A glutamate stood out on one helix of the target, a charged residue among a leucine and two phenylalanines, and the starting nanobody lay right across it. The target was a DUF1493 domain-containing protein from Enterobacterales.

Here was its sequence: MMSTEDGVRALIKKHFWEMADEDSLSTGQYCVLPEDALAFFEEYFAVFNLNYSSFDFRKYFPQEGIFFLPNAMLPDYLKSDKHQPSPLTVQMLIASAKAGCWIDD

And here was the starting nanobody: EVQLVESGGGVVQPGGSLRLSCAASGFIFQLYDMSWVRQAPGKGPEWVSSIYGSGSGTMYADSVKGRFTISRDNSKNTLYLQMNSLRPEDTALYYCAKDTYSYGEFDRSSQGTLVTVSS

Predicted structure:
């Protein structure tokens, strides 16, 4: 029987590659694209049946502007948050899956 | 499988109000920022308003700021647009959109809801 931790690592590898516990999806040399992260989290929350009510995607993947609109008239006031991405580490993914709810510090 | 169903449009006199709803299914609603976009006859799409996935932040086009209020209820998978002080230039097909982070890509699975502001 696969442990919760082994399940999380397998899902990360399915979507991306093998990552160390301190590696982050949102920061660092091997961070992932936001659209790929969205696809990962759709499966992650479903597979591990997590309570994701506290999860805030923009904390980890700040958006600059509105990506789906081809409107060239987007003024500067439409810039997203200027905060730096918070790290979203493999350790956090494992801890949250074990807890059954999203945990970030 | 992704479905967005708008409702609440209609014909209203200038100065009137309407509340639009967008019912979402087929995806984890809270993960995605959501937007209202409108398209007036003979014009291209125009961004109206956006709201963060968590609901913690909102943005508005200058043309609607102070008159429109975007909101969401993540427990009901529903996006809203309260439109007050409506003007003839607000006449358009209104649709909600899920932000996919892909420039120019429009994740549309709905027909929108028509708002006509006319005396």
């Amino acid at each position: 029987m696969m442990s919760t931790e082994d399940g999380v690592r397998a899902l990360i590898k399915k979507h991306f590659w093998e990552m160390a516990d301190e590696d982050s999806l949102s920061t660092g040399q091997y961070c992932v694209l936001p659209e790929d992260a969205l696809a990962f989290f759709e499966e992650y929350f479903a597979v591990f049946n997590l309570n994701y009510s506290s999860f805030d995607f923009r904390k980890y993947f700040p958006q600059e502007g509105i990506f789906f609109l081809p409107n060239a008239m987007l003024p500067d006031y439409l810039k997203s948050d200027k905060h730096q991405p918070s790290p979203l580490t493999v350790q956090m993914l494992i801890a949250s899956a074990k807890a059954g709810c999203w945990i970030d510090d | 499988e992704v479905q967005l169903v708008e409702s609440g449009g209609g014909v209203v006199q200038p100065g009137g109000s309407l509340r639009l709803s967008c019912a979402a299914s087929g995806f984890i609603f809270q993960l995605y920022d959501m937007s209202w976009v409108r398209q007036a006859p003979g014009k291209g799409p125009e961004w109206v308003s956006s709201i963060y996935g968590s609901g913690s932040g909102t943005m508005y086009a200058d043309s609607v700021k102070g008159r429109f209020t975007i909101s969401r209820d993540n427990s009901k998978n529903t996006l809203y647009l309260q439109m007050n002080s409506l003007r003839p230039e607000d006449t358009a097909l209104y649709y909600c959109a899920k932000d996919t982070y892909s420039y120019g890509e429009f994740d549309r699975s709905s027909q929108g809801t028509l708002v006509t502001v006319s005396s």

Every structure and effect I'll describe was computed, not measured. Numbering runs sequentially along each chain, without an antibody scheme. Each mutant was made from the best design so far, which I'll call the working design.

Let's begin with D33N/S54G. The binder's Asp33 formed a salt bridge with target Arg58, and its Ser54 rested against target Asp56. The predicted grip loosened. Asn33 hydrogen-bonded to target Gln63 instead, and Gly54 held nothing. I suspect the lost bridge, though the two mutations weren't separated.

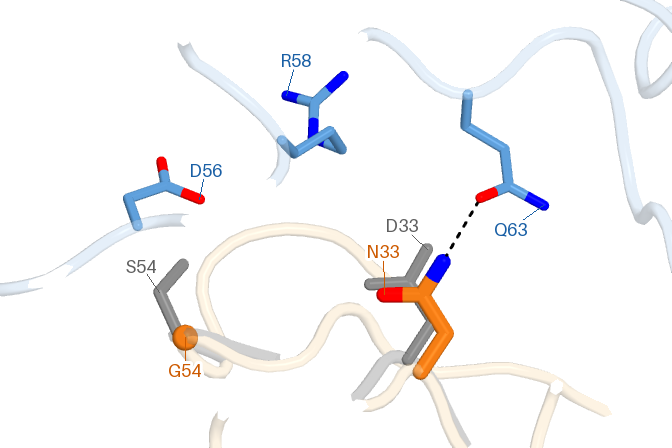
D33N/S54G near target Asp56, Arg58 and Gln63, with old side chains gray, new ones orange and target residues blue. Dashes in these pictures mark polar contacts in a single prediction; the text follows the consensus of the predictions, so the two can differ.

S102M replaced a serine that grazed target Phe67 and Phe68. Once it was introduced, modelled binding became neither tighter nor weaker. The methionine found no steady partner, so presumably little had changed.

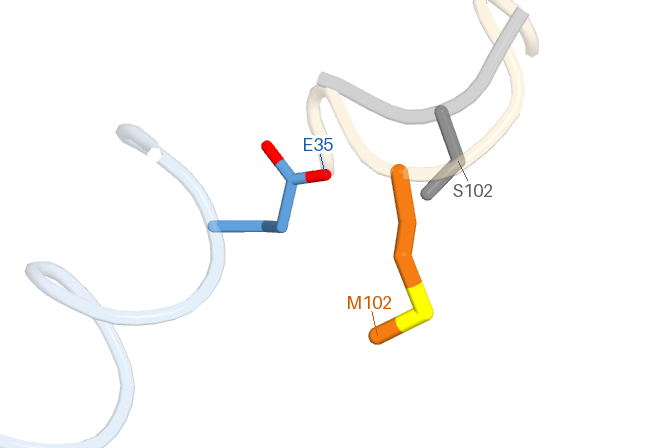
S102M beside target Glu35.

G57K replaced a glycine with no steady hold on the target. If I had to sum up the prediction in a word, it'd be better. The lysine had no steady hold either, so the contacts didn't explain the gain. This mutant became the working design.

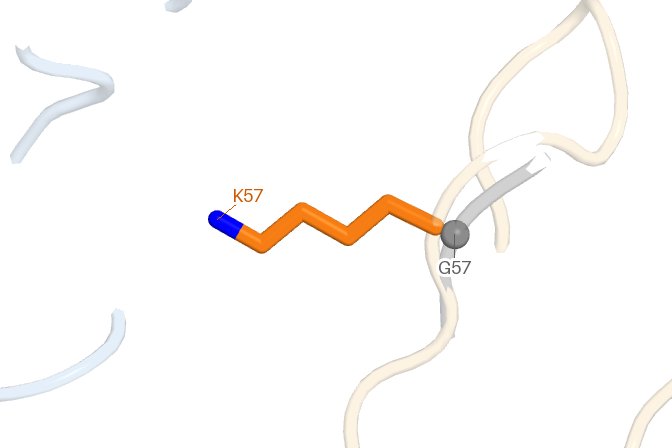
G57K, with no target residue close enough to draw.

In I28L/Y52G, the old isoleucine nestled against target Glu42, Phe45 and Tyr52, its backbone hydrogen-bonded to Glu42. The binder's own Tyr52 leaned on target Arg58 and hydrogen-bonded to Asp81. The computed grip loosened sharply. Leu28 kept the same partners, while Gly52 only brushed Arg58. Binder Lys57 gained a salt bridge to Asp81. Losing the tyrosine seemed the likelier cause, but I couldn't clear the leucine.

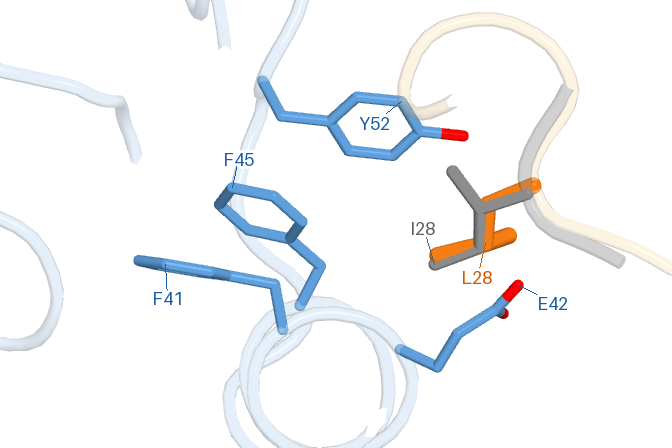
I28L among target Phe41, Glu42, Phe45 and Tyr52.

S54Y changed a serine hydrogen-bonded to target Asp56. With it in place, predicted affinity stayed about the same. The ring spread over target Ser54, Phe55 and Asp56, perhaps trading that bond for packing of similar worth.

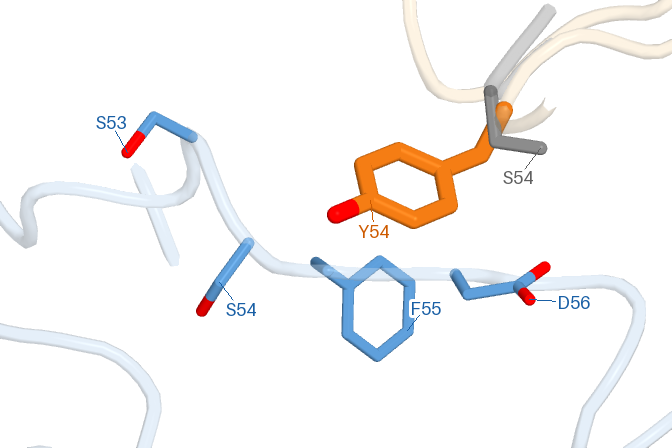
S54Y along target Ser53, Ser54, Phe55 and Asp56.

D99M replaced an aspartate that only skimmed target Phe67 and Phe68 in the working design. In a word, the prediction was neutral. Methionine just reached target Ile66, apparently swapping one marginal contact for another.

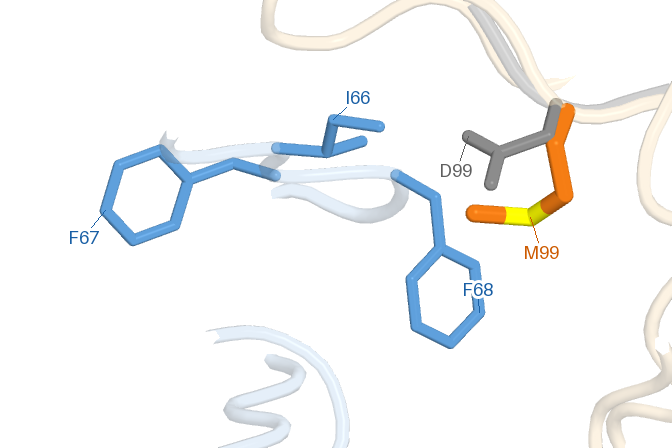
D99M near target Ile66, Phe67 and Phe68.

Y32V/F106K changed two binder aromatics. Tyr32 lay against target Leu38 and hydrogen-bonded to Glu42, while Phe106 touched target Leu69. The modelled grip became far looser. Neither replacement kept a steady contact, and binder Ile28 lost its backbone bond to Glu42. Either missing ring could have mattered.

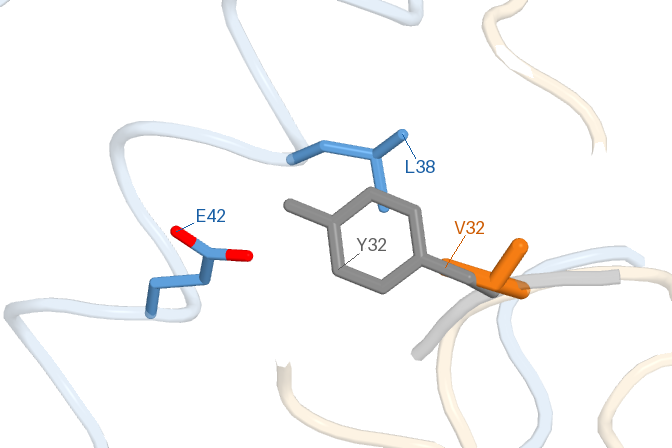
Y32V beside target Leu38 and Glu42.

I28K/Q30Y altered the isoleucine on target Glu42, Phe45 and Tyr52, plus a glutamine hydrogen-bonded to the backbone of target Tyr52, Ser53 and Phe55. Once both were in, the nanobody was predicted to bind more weakly. Lys28 merely touched Glu42, and Tyr30 lay on Phe45 and Tyr52 without the glutamine's bonds. The new packing probably couldn't replace what the pair gave up.

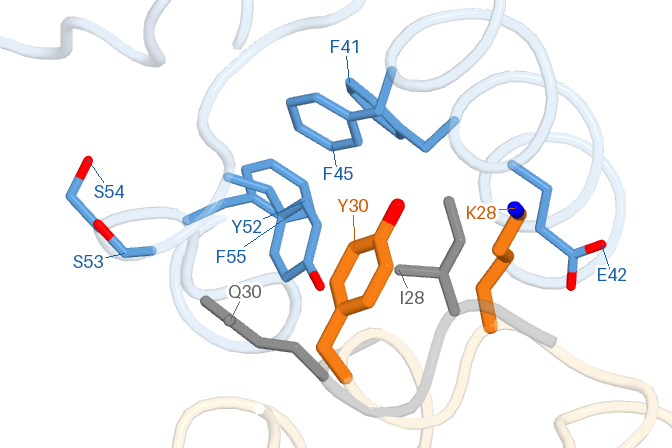
I28K/Q30Y with target Glu42, Phe45 and the loop from Tyr52 to Phe55.

Y52Q replaced the binder tyrosine that met target Arg58 and Asp81. My word for this prediction would be neutral. Glutamine preserved both contacts and added a hydrogen bond to target Gln63, suggesting that reach and hydrogen bonding mattered more than the ring. The working design kept its tyrosine.

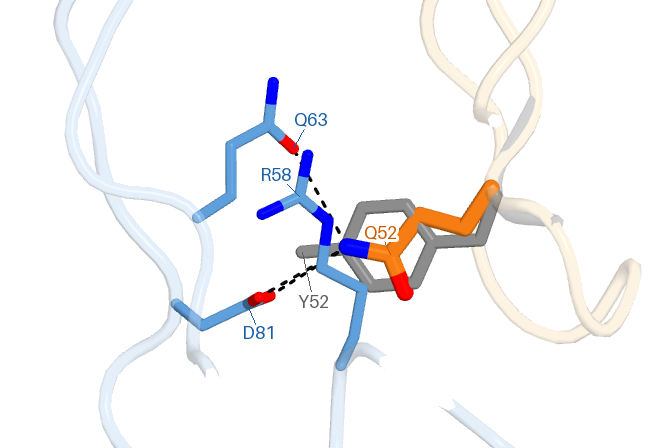
Y52Q among target Arg58, Gln63 and Asp81.

I28W changed only the isoleucine tucked against target Glu42, Phe45 and Tyr52. The expected grip slackened drastically. No reliable pose emerged, so I can only guess that tryptophan was too bulky there.

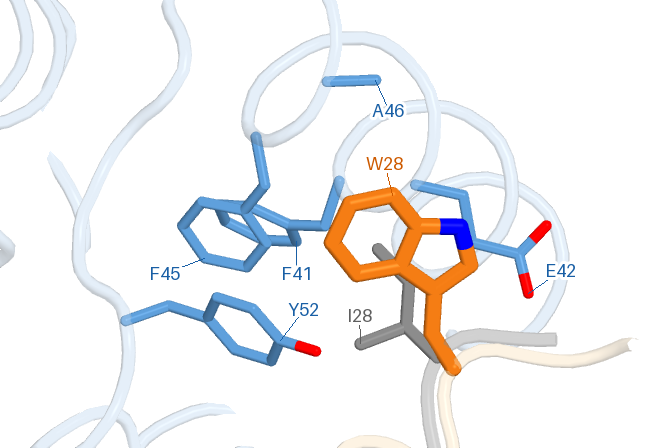
I28W near target Phe41, Glu42, Phe45, Ala46 and Tyr52.

T100S trimmed a threonine that had no steady target partner. With that change, computed binding was neither stronger nor weaker. Serine just grazed target Glu35, so the missing methyl group had probably contributed little.

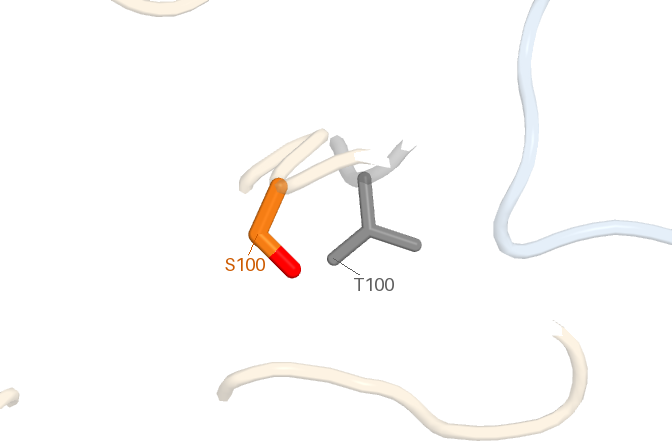
T100S, with no target residue within drawing range.

Y32F removed the hydroxyl from the tyrosine that touched target Leu38 and bonded to Glu42. Summed up in a word, the prediction was worse. The ring still rested on Leu38 and Glu42, but its hydrogen bond was gone, as was the backbone bond from binder Ile28. That second loss had also accompanied valine here, suggesting the hydroxyl helped position the glutamate.

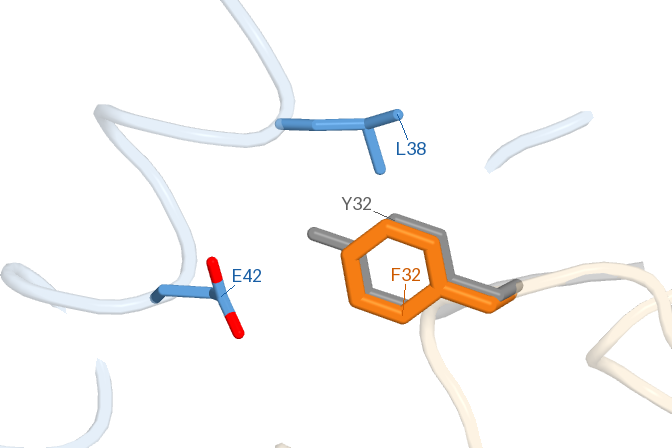
Y32F beside target Leu38 and Glu42.

G104N replaced a glycine with no lasting target contact. The predicted grip neither tightened nor loosened. Asparagine found no partner either, which was probably why.

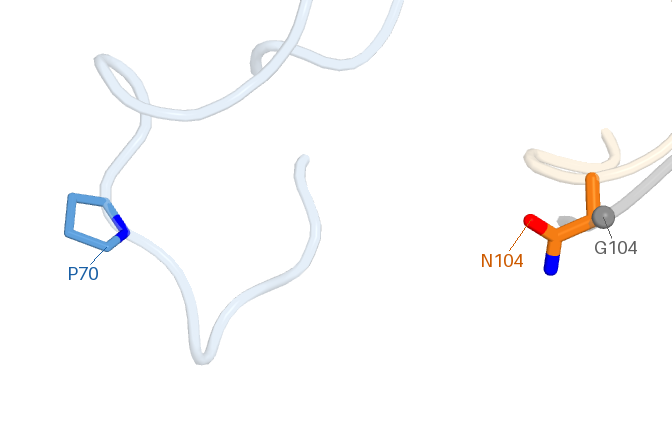
G104N near target Pro70.

L31H changed a leucine seated among target Phe41, Glu42, Phe45 and Phe55. Once it was introduced, the nanobody became a much weaker predicted binder. There was no trustworthy pose to inspect, but a polar ring plausibly suited those greasy phenylalanines poorly.

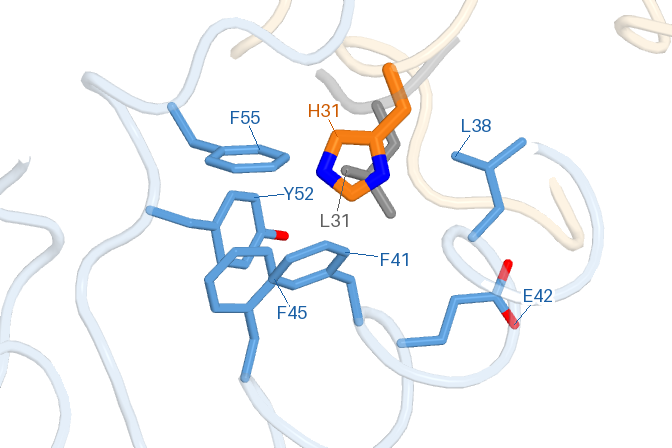
L31H among target Leu38, Phe41, Glu42, Phe45 and Phe55.

S54K/S102M replaced two serines, then hydrogen-bonded to target Asp56 and Glu35 respectively. If I had one word for the prediction, it'd be better. The pose shifted, and binder Trp47 and Met59 settled against target Tyr77. Lys54 lay along target Phe55 and Asp56 and bonded to the backbone of Ser53, while Met102 held nothing. S102M alone had been neutral earlier, so the lysine was the likelier contributor. Both mutations joined the working design.

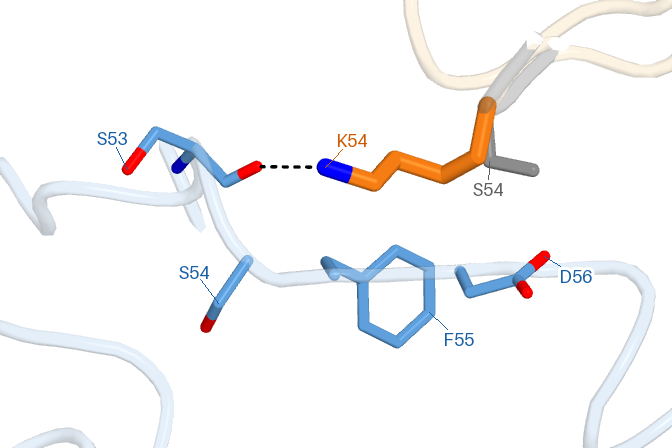
S54K along target Ser53, Ser54, Phe55 and Asp56.

Y101V replaced a tyrosine that now leaned on target Arg58 and hydrogen-bonded to it. The modelled grip tightened. Valine made no steady contact, but binder Tyr52 gained a hydrogen bond to target Gln63. Perhaps removing the ring let its neighbours settle, though the contacts offered only a partial explanation. This mutation was carried forward too.

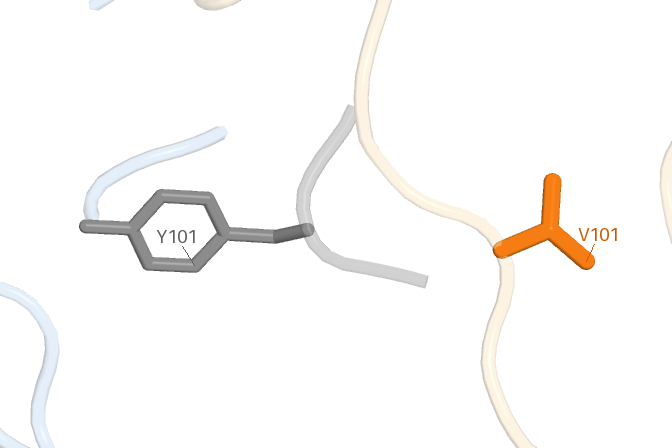
Y101V, with the old binder laid onto the new pose and no target residue close enough to draw.

K54N changed the lysine that stretched along target Ser54, Phe55 and Asp56 and bonded to the backbone of Ser53. With asparagine there, predicted binding became far weaker. Asn54 reached only Asp56, to which it hydrogen-bonded. Tyrosine had covered this loop without benefit, so lysine's advantage probably lay in its backbone bond or its positive charge near Asp56.

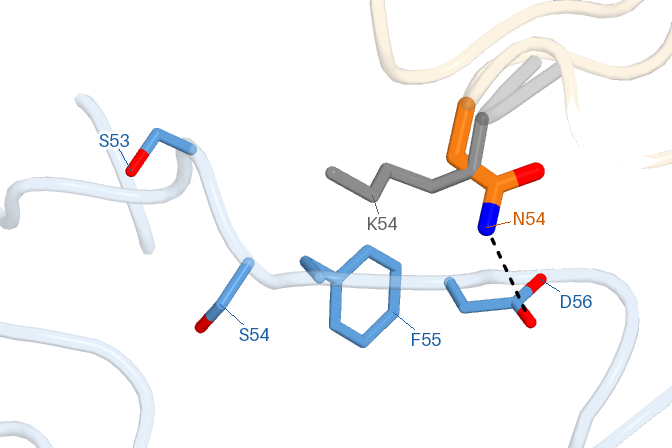
K54N along target Ser53, Ser54, Phe55 and Asp56.

Y52E replaced the binder tyrosine resting on target Arg58 and bonded to Gln63 and Asp81. In a word, the computed result was worse. Glutamate still touched Arg58 but lost both bonds and sat near target Asp56 and Asp81. Since uncharged glutamine had been tolerated earlier, repulsion was the likely reason.

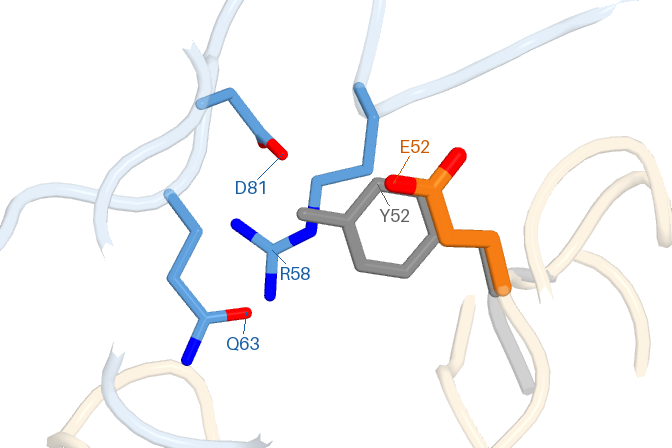
Y52E among target Arg58, Gln63 and Asp81.

The best design overall therefore carried S54K/G57K/Y101V/S102M, and it was predicted to bind far better than the starting nanobody.

Here was its sequence: EVQLVESGGGVVQPGGSLRLSCAASGFIFQLYDMSWVRQAPGKGPEWVSSIYGKGSKTMYADSVKGRFTISRDNSKNTLYLQMNSLRPEDTALYYCAKDTVMYGEFDRSSQGTLVTVSS

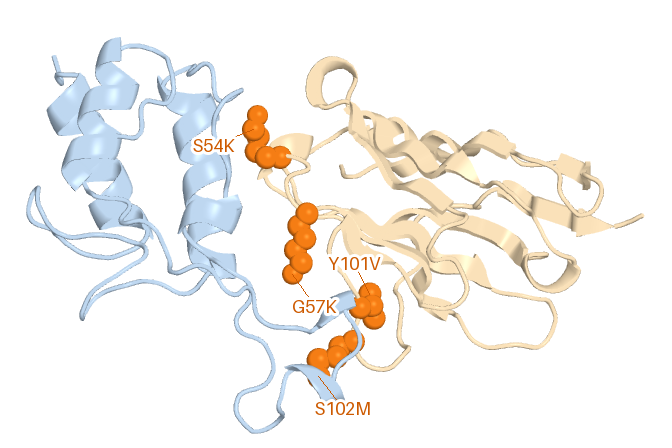
The whole final complex, with the target pale blue, the binder pale orange and side chains that differ from the start as orange spheres.

So what did this target want from a binder? Around its Glu42 and the nearby phenylalanines, the predictions favored medium-sized aliphatic side chains at binder positions 28 and 31, and a tyrosine at 32 to hydrogen-bond to the glutamate. Along the target loop from Tyr52 to Asp56, they favored side chains able to bond to its backbone, namely the binder's Gln30 and Lys54.

Around target Arg58, Gln63 and Asp81, they favored a long, uncharged hydrogen-bonding residue at binder position 52, either tyrosine or glutamine. Complementary charges completed that patch in the final model, with binder Asp33 bridging to Arg58 and binder Lys57 to Asp81. At binder position 101, valine was preferred to tyrosine, even without a contact of its own.

On these predictions, I'd avoid giving the binder great bulk at 28, a polar ring at 31, a side chain lacking the hydroxyl at 32, a negative charge at 52, or a short replacement for the lysine at 54.